Binding of a nanobody to bacterial ribosomal protein uL29

The target was the bacterial large ribosomal subunit protein uL29: MKADAFRELSDSELSRKKEELKDEIFNLRIQIATHQTTNVARVRKLKKDLARVLTILRERELGIRRR

The starting binder was a 122-residue nanobody: QVQLVESGGGLVQAGASLRLSCAASGSILDIDFFYMGWYRQAPGKQRELVAAISSGSGSTNYADSVKGRFTISRDRAKNMVYLQMNSLKPEDTAVYYCNFDLFADSPDGSSWGQGTQVTVSS

Modelled complex:
Amino acid sequence: MKADAFRELSDSELSRKKEELKDEIFNLRIQIATHQTTNVARVRKLKKDLARVLTILRERELGIRRR
Amino acid sequence: QVQLVESGGGLVQAGASLRLSCAASGSILDIDFFYMGWYRQAPGKQRELVAAISSGSGSTNYADSVKGRFTISRDRAKNMVYLQMNSLKPEDTAVYYCNFDLFADSPDGSSWGQGTQVTVSS
């Protein structure tokens, strides 16, 4: 998902996306730790997506959004 | 730069309990990591996942050999992760390591703690 698409989401949608991404990353790390996959590139991609979501949520929390 | 320090290991008799701690130093917040896990390695064996906890929902995962006996938990305020080990067995003897999956680039092996020895005598 492109970074601009995340900015179109509501605060509640971003919070839900945040938790979904954290759980998806967790599941992949378990699969790596139990030798079910070696897909570290997907983990890296999901971390970038989560970083974008967190940045937007922090901006909105600090009141950086335009009215 | 993240440093992980395990503590709480020791020599105990079968049936005893131990609580392992993993301290993360530096400016680490819950949002800076996605995965915290405990692993163990017995002599001549591969390192195996023992318990893990998600930074998001707090979902946990346990190896079958420790379910019902071990509990992973965290203290977000102190950046601490704990492994409560009850009803210890000689088969639990190993070096125990903690591991954090941090927000930055995947660590190239520097995400492991130093390890703490747990020895369970019969």

The site lay on the target's helices. Target Phe26 and Ile30 offered a hydrophobic patch to binder Tyr35 and to residues in and around CDR2, with the acidic Glu19 and Asp23 at its edge. Target Arg29 and Lys47 presented positive charges to CDR3, while Ile25, Leu50, Ala51 and Leu54 formed another nonpolar surface.

All structures and outcomes here were computed, and none was measured in an experiment. Each round altered the best design so far, called the parent, and was compared with it. Numbering runs sequentially along each chain and follows no antibody scheme. Substitutions are always in the binder.

Round 1. Ser57→Asp changed a CDR2 residue that hydrogen-bonded to target Asp23. Computed binding went down, and the parent was kept. The variant could not be placed reliably on the target. A carboxylate would normally be unable to donate the serine's hydrogen bond and may have been repelled by Asp23.

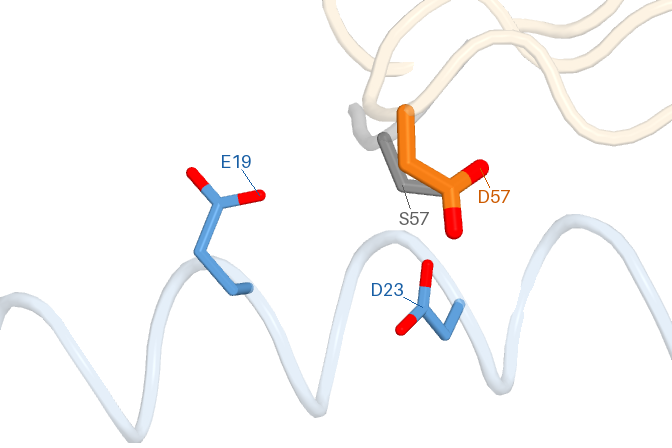
Ser57→Asp near target Glu19 and Asp23, with the old side chain in gray, the new one in orange and target residues in blue. The close-ups each come from a single predicted structure, whose polar contacts are dashed; the text follows the consensus of the predictions, so the two can differ.

Round 2. In CDR3, Asp101→Ser replaced a residue that lay against target Arg29 and formed salt bridges with Arg29 and Lys47. Predicted affinity fell, so the substitution was dropped. The model found no convincing binding arrangement, probably because neutral serine could not balance those positive charges.

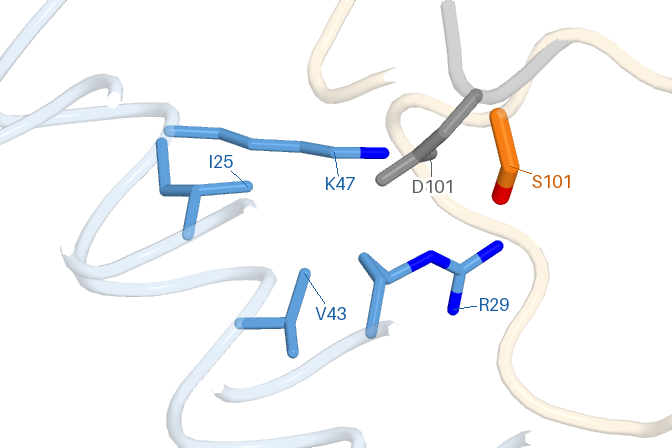
Asp101→Ser, laid onto the parent's pose, with target Ile25, Arg29, Val43 and Lys47.

Round 3. Gly56→Leu added a side chain where CDR2 only grazed target Glu19 and Lys22. By the model, this variant was less likely to bind, and it was set aside. Its position on the target was uncertain. Leucine may have been too bulky and greasy for these charged surroundings, or the loop may have needed glycine's flexibility.

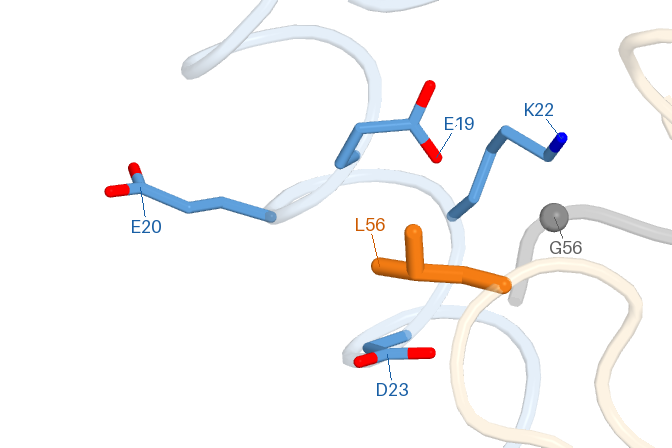
Gly56→Leu with target Glu19, Glu20, Lys22 and Asp23.

Round 4. Ser54→Ala removed the hydroxyl from a CDR2 residue resting on target Phe26. Computed binding went down, leaving the starting design as parent. No dependable complex emerged, and the contacts did not explain why so small a change mattered.

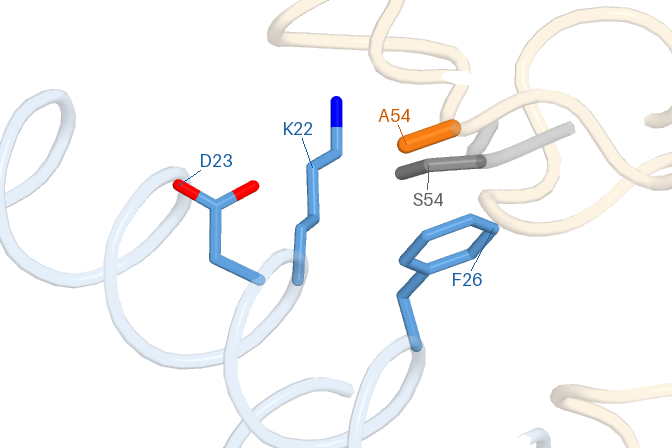
Ser54→Ala with target Lys22, Asp23 and Phe26.

Round 5. Ser54→Gly was combined with Phe103→Leu in CDR3. The serine had rested on target Phe26, and the phenylalanine on Leu50, Ala51 and Leu54. Predicted affinity rose, and the pair entered the parent. Leu103 kept Leu50 and Ala51 and exchanged Leu54 for Lys47. Gly54 hardly reached Phe26, but binder Ser59 now leaned on that ring and Ser55 on target Lys22, while Ser57 lost its hydrogen bond to Asp23. The loops may have settled into a better fit, though neither substitution could be credited alone.

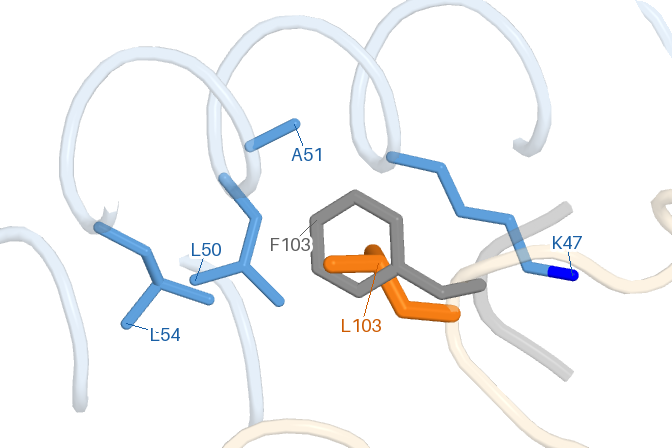
Phe103→Leu with target Lys47, Leu50, Ala51 and Leu54.

Round 6. Leu102→Tyr altered a CDR3 residue whose backbone hydrogen-bonded to target Lys47. Computed binding was essentially unchanged, and leucine stayed. Tyr102 made the same bond, although binder Ser55 lost its contact with target Lys22. Because position 102 bound through its main chain, the side chain probably mattered little.

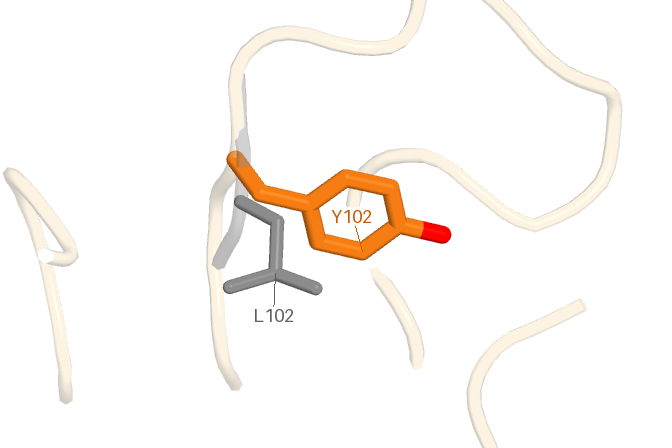
Leu102→Tyr, with no target residue near enough to be drawn.

Round 7. Phe34→Tyr in CDR1 came with Asp101→Ala. Phe34 had lain against target Ile25 and Lys47, and Asp101 had paired with Arg29 and Lys47. Predicted affinity fell sharply, and both were discarded. The model could not settle on a pose. Removing the charge was a plausible cause, given round 2, but the added hydroxyl at position 34 may have contributed.

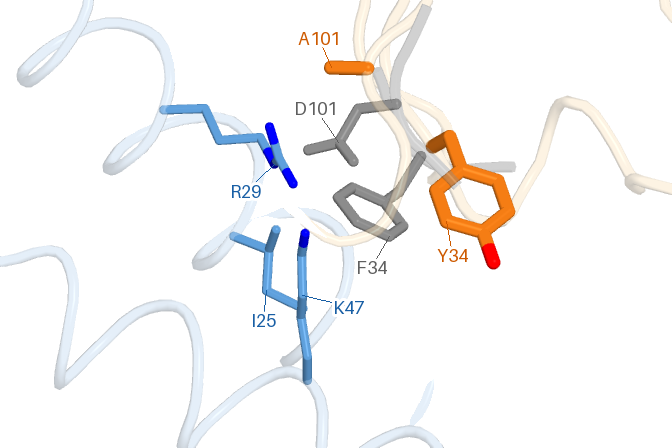
Phe34→Tyr and Asp101→Ala with target Ile25, Arg29 and Lys47.

Round 8. Tyr35→Phe in CDR1, Ser59→Arg in CDR2 and Asp101→Glu in CDR3 were made together. Tyr35 had touched target Phe26 and Arg29, Ser59 had touched Phe26, and Asp101 had held its salt bridges to Arg29 and Lys47. The model judged the result more likely to bind, and all three were carried forward.

Arg59 formed salt bridges with target Glu19 and Asp23, hydrogen-bonded to the Glu19 backbone, and lay along Lys22 and Phe26. Phe35 added Ile30 to the tyrosine's contacts, and Glu101 preserved the salt bridges, while binder Tyr39 lost touch with target Ala33. Arginine's reach to the acidic patch was an attractive explanation, but this round did not separate the three effects.

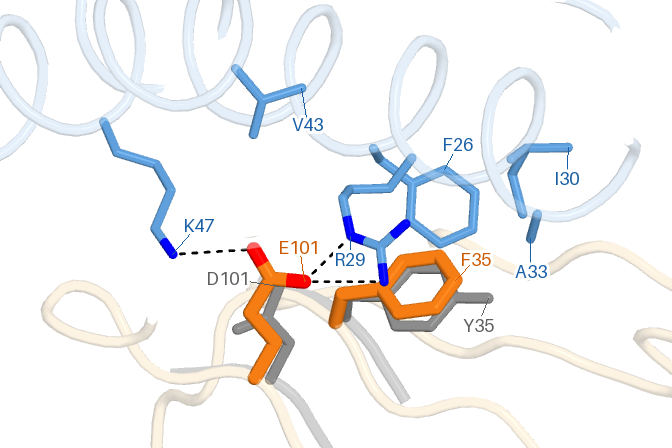
Asp101→Glu and Tyr35→Phe with target Phe26, Arg29, Ile30, Ala33, Val43 and Lys47.

Round 9. Ser57→Glu revisited a position that now only brushed target Glu19. Predicted affinity held about level, and the parent stood. Glu57 made no lasting contact with the target. Unlike in round 1, there was no hydrogen bond to lose, which may be why an acid was tolerated.

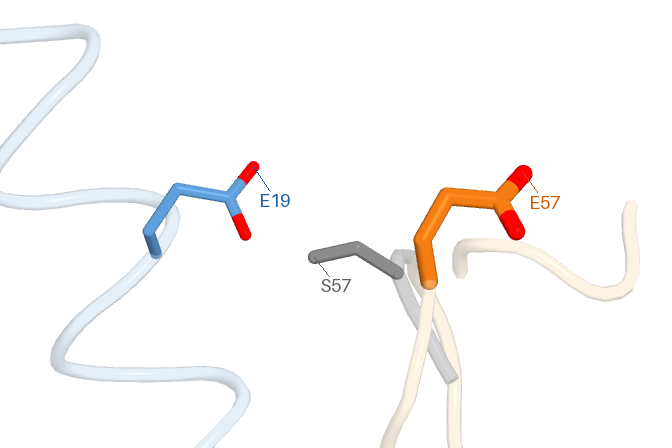
Ser57→Glu with target Glu19.

Round 10. Ser57→Pro replaced the same serine, with its faint contact to target Glu19. Computed binding went up, and this variant became the parent. Pro57 had no persistent target contact, so the contacts did not account for the gain. Proline restricts the backbone and may have steadied CDR2 near Arg59.

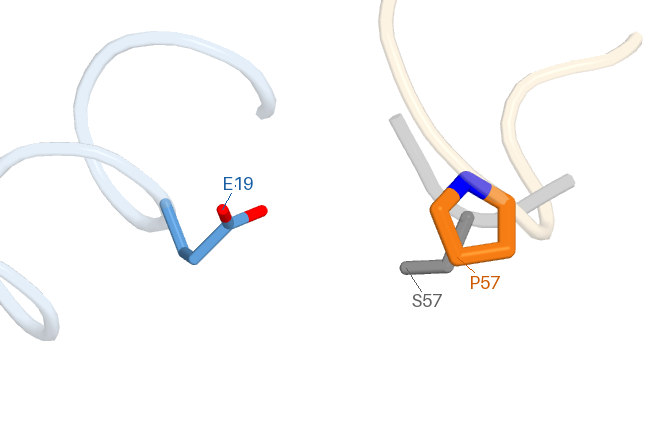
Ser57→Pro with target Glu19.

Round 11. Asp32→Leu and Phe35→Asp in CDR1 were joined by Ser55→Asn in CDR2. Asp32 had grazed target Lys22, Ser55 had rested on it, and Phe35 had covered Phe26, Arg29 and Ile30. The variant was less likely to bind, by the model, and was not kept.

The nanobody shifted on the target. Asp35 gained a salt bridge to Arg29 but lost Ile30, Leu32 had no steady partner, and Asn55 scarcely reached Lys22. Target Lys47 lost its salt bridge to Glu101, its hydrogen bond to the Leu102 backbone and its packing with Leu103. The new ion pair apparently could not make up for these losses, which could not be traced to any one substitution.

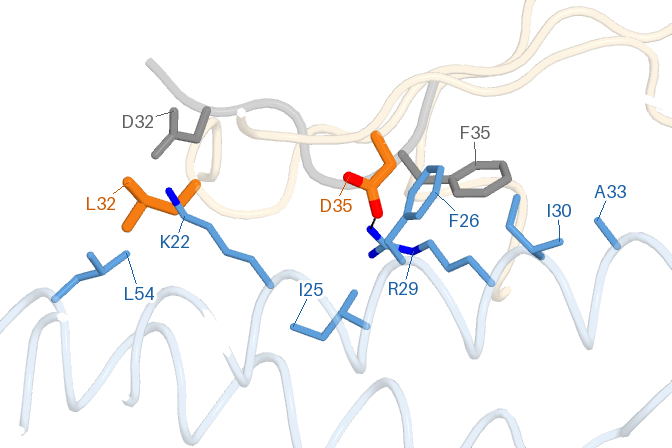
Phe35→Asp and Asp32→Leu with target Lys22, Ile25, Phe26, Arg29, Ile30, Ala33 and Leu54.

Round 12. Phe35→Leu put an aliphatic side chain in place of the ring that met target Phe26, Arg29 and Ile30. Computed binding went down steeply, so phenylalanine remained. Leu35 no longer reached Ile30, and elsewhere binder Arg59 lost its packing on Lys22 and binder Asp108 its packing on Val40. Hydrophobicity alone seemed insufficient, and the ring's size and flat shape probably mattered.

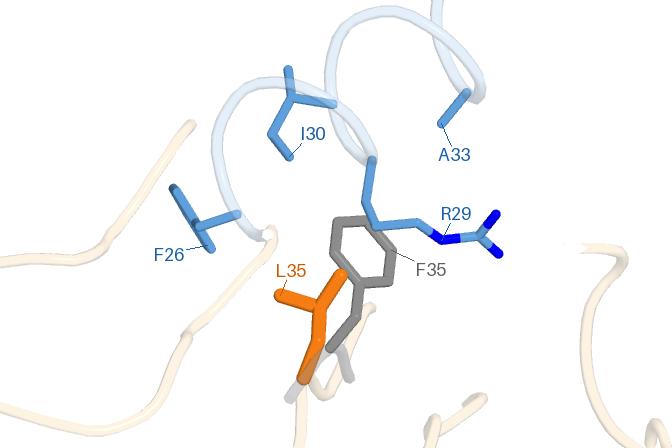
Phe35→Leu with target Phe26, Arg29, Ile30 and Ala33.

Round 13. Ala52→Phe in CDR2 was paired with Leu103→Val. Ala52 had sat against target Phe26, and Leu103 against Lys47, Leu50 and Ala51. Predicted affinity fell a long way, and the parent was retained. No trustworthy pose was obtained. A ring at 52 might have crowded Phe26, and valine might have been too short for its patch, but neither was tested alone.

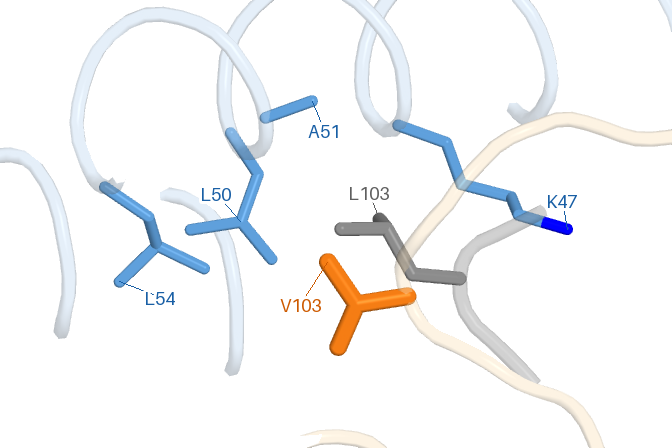
Leu103→Val with target Lys47, Leu50, Ala51 and Leu54.

Round 14. Phe34→Tyr, Gly54→Asn and Pro107→Phe changed all three CDRs. In this parent, Phe34 touched target Leu50, Gly54 skimmed Phe26, and Pro107 nestled against Val40, Val43 and Arg44. By the model, the variant was far less likely to bind, and it was rejected.

Tyr34 met Ile25, Arg29 and Lys47, hydrogen-bonding to the lysine, and Asn54 rested on Phe26. However, Phe107 had no stable target contact, and binder Arg59 lost its hold on Glu19 and Lys22. These losses at opposite ends of the site probably outweighed the new contacts, though each substitution's share was unknown.

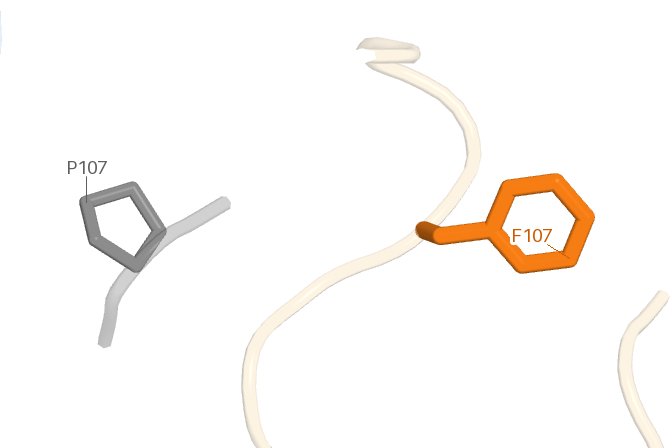
Pro107→Phe, with the parent laid onto the new pose and no target residue near enough to be drawn.

Round 15. Arg59→Tyr replaced the residue that bridged target Glu19 and Asp23 and lay along Lys22 and Phe26. Computed binding went down by a wide margin, and arginine stayed. Tyr59 hydrogen-bonded to Asp23 and touched Phe26, but the salt bridges and the contacts with Glu19 and Lys22 were gone. This single substitution suggested that arginine's charge and reach were both valuable.

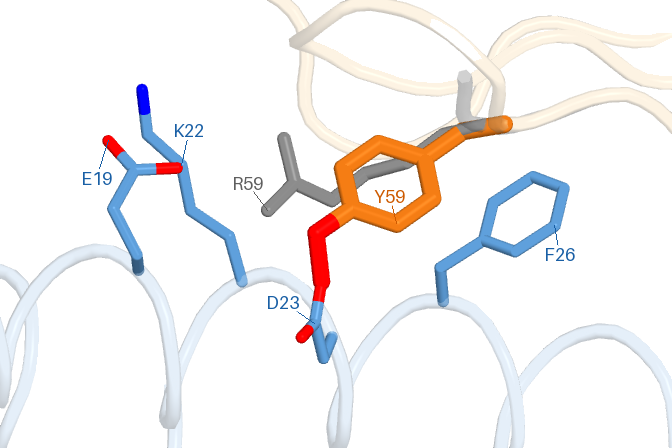
Arg59→Tyr with target Glu19, Lys22, Asp23 and Phe26.

Round 16. Ile31→Ser changed a CDR1 residue that had no consistent contact with the target. Predicted affinity rose, and the substitution was adopted. Ser31 made no steady contact either, so the reason was unclear. A small polar residue may have suited the loop's shape or its exposure to solvent.

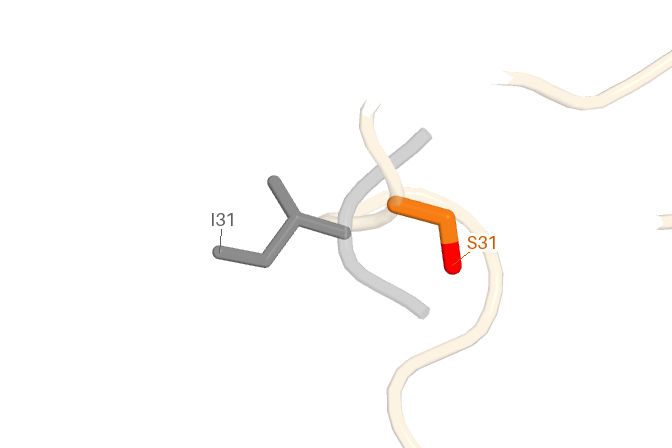
Ile31→Ser, with no target residue near enough to be drawn.

The best design was the one from round 16: QVQLVESGGGLVQAGASLRLSCAASGSILDSDFFFMGWYRQAPGKQRELVAAIGSGPGRTNYADSVKGRFTISRDRAKNMVYLQMNSLKPEDTAVYYCNFELLADSPDGSSWGQGTQVTVSS

It carried Ile31→Ser, Tyr35→Phe, Ser54→Gly, Ser57→Pro, Ser59→Arg, Asp101→Glu and Phe103→Leu. Its predicted affinity was far above that of the starting design, and its interface was modelled with confidence.

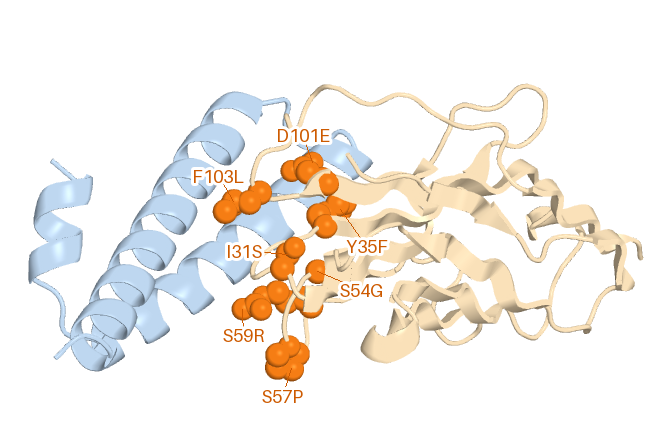
The final complex, with the target in pale blue, the binder in pale orange and the side chains that differ from the start as orange spheres.

For this target, the predictions favored opposite charges at the site's charged patches: arginine at binder position 59 for target Glu19 and Asp23, and an acid at 101 for Arg29 and Lys47. Between them they favored an aromatic ring at 35, over target Phe26, Arg29 and Ile30. Leucine at 103 suited Lys47, Leu50 and Ala51, although it was never introduced alone.

In the final model, the backbones of binder residues 102, 103 and 105 also hydrogen-bonded to target Lys47. Binder Phe33 covered Ile25, Lys47 and Leu50, while Pro107 and Asp108 engaged Val40, Val43 and Arg44. Proline at 57 and serine at 31 improved computed binding without steady contacts of their own.

The predictions argued against a neutral residue at 101, tyrosine at 59, leucine at 35 or 56, and, in the starting design, alanine at 54 or aspartate at 57. They also cautioned against tyrosine at 34, phenylalanine at 52 or 107 and valine at 103, though those appeared only in combinations.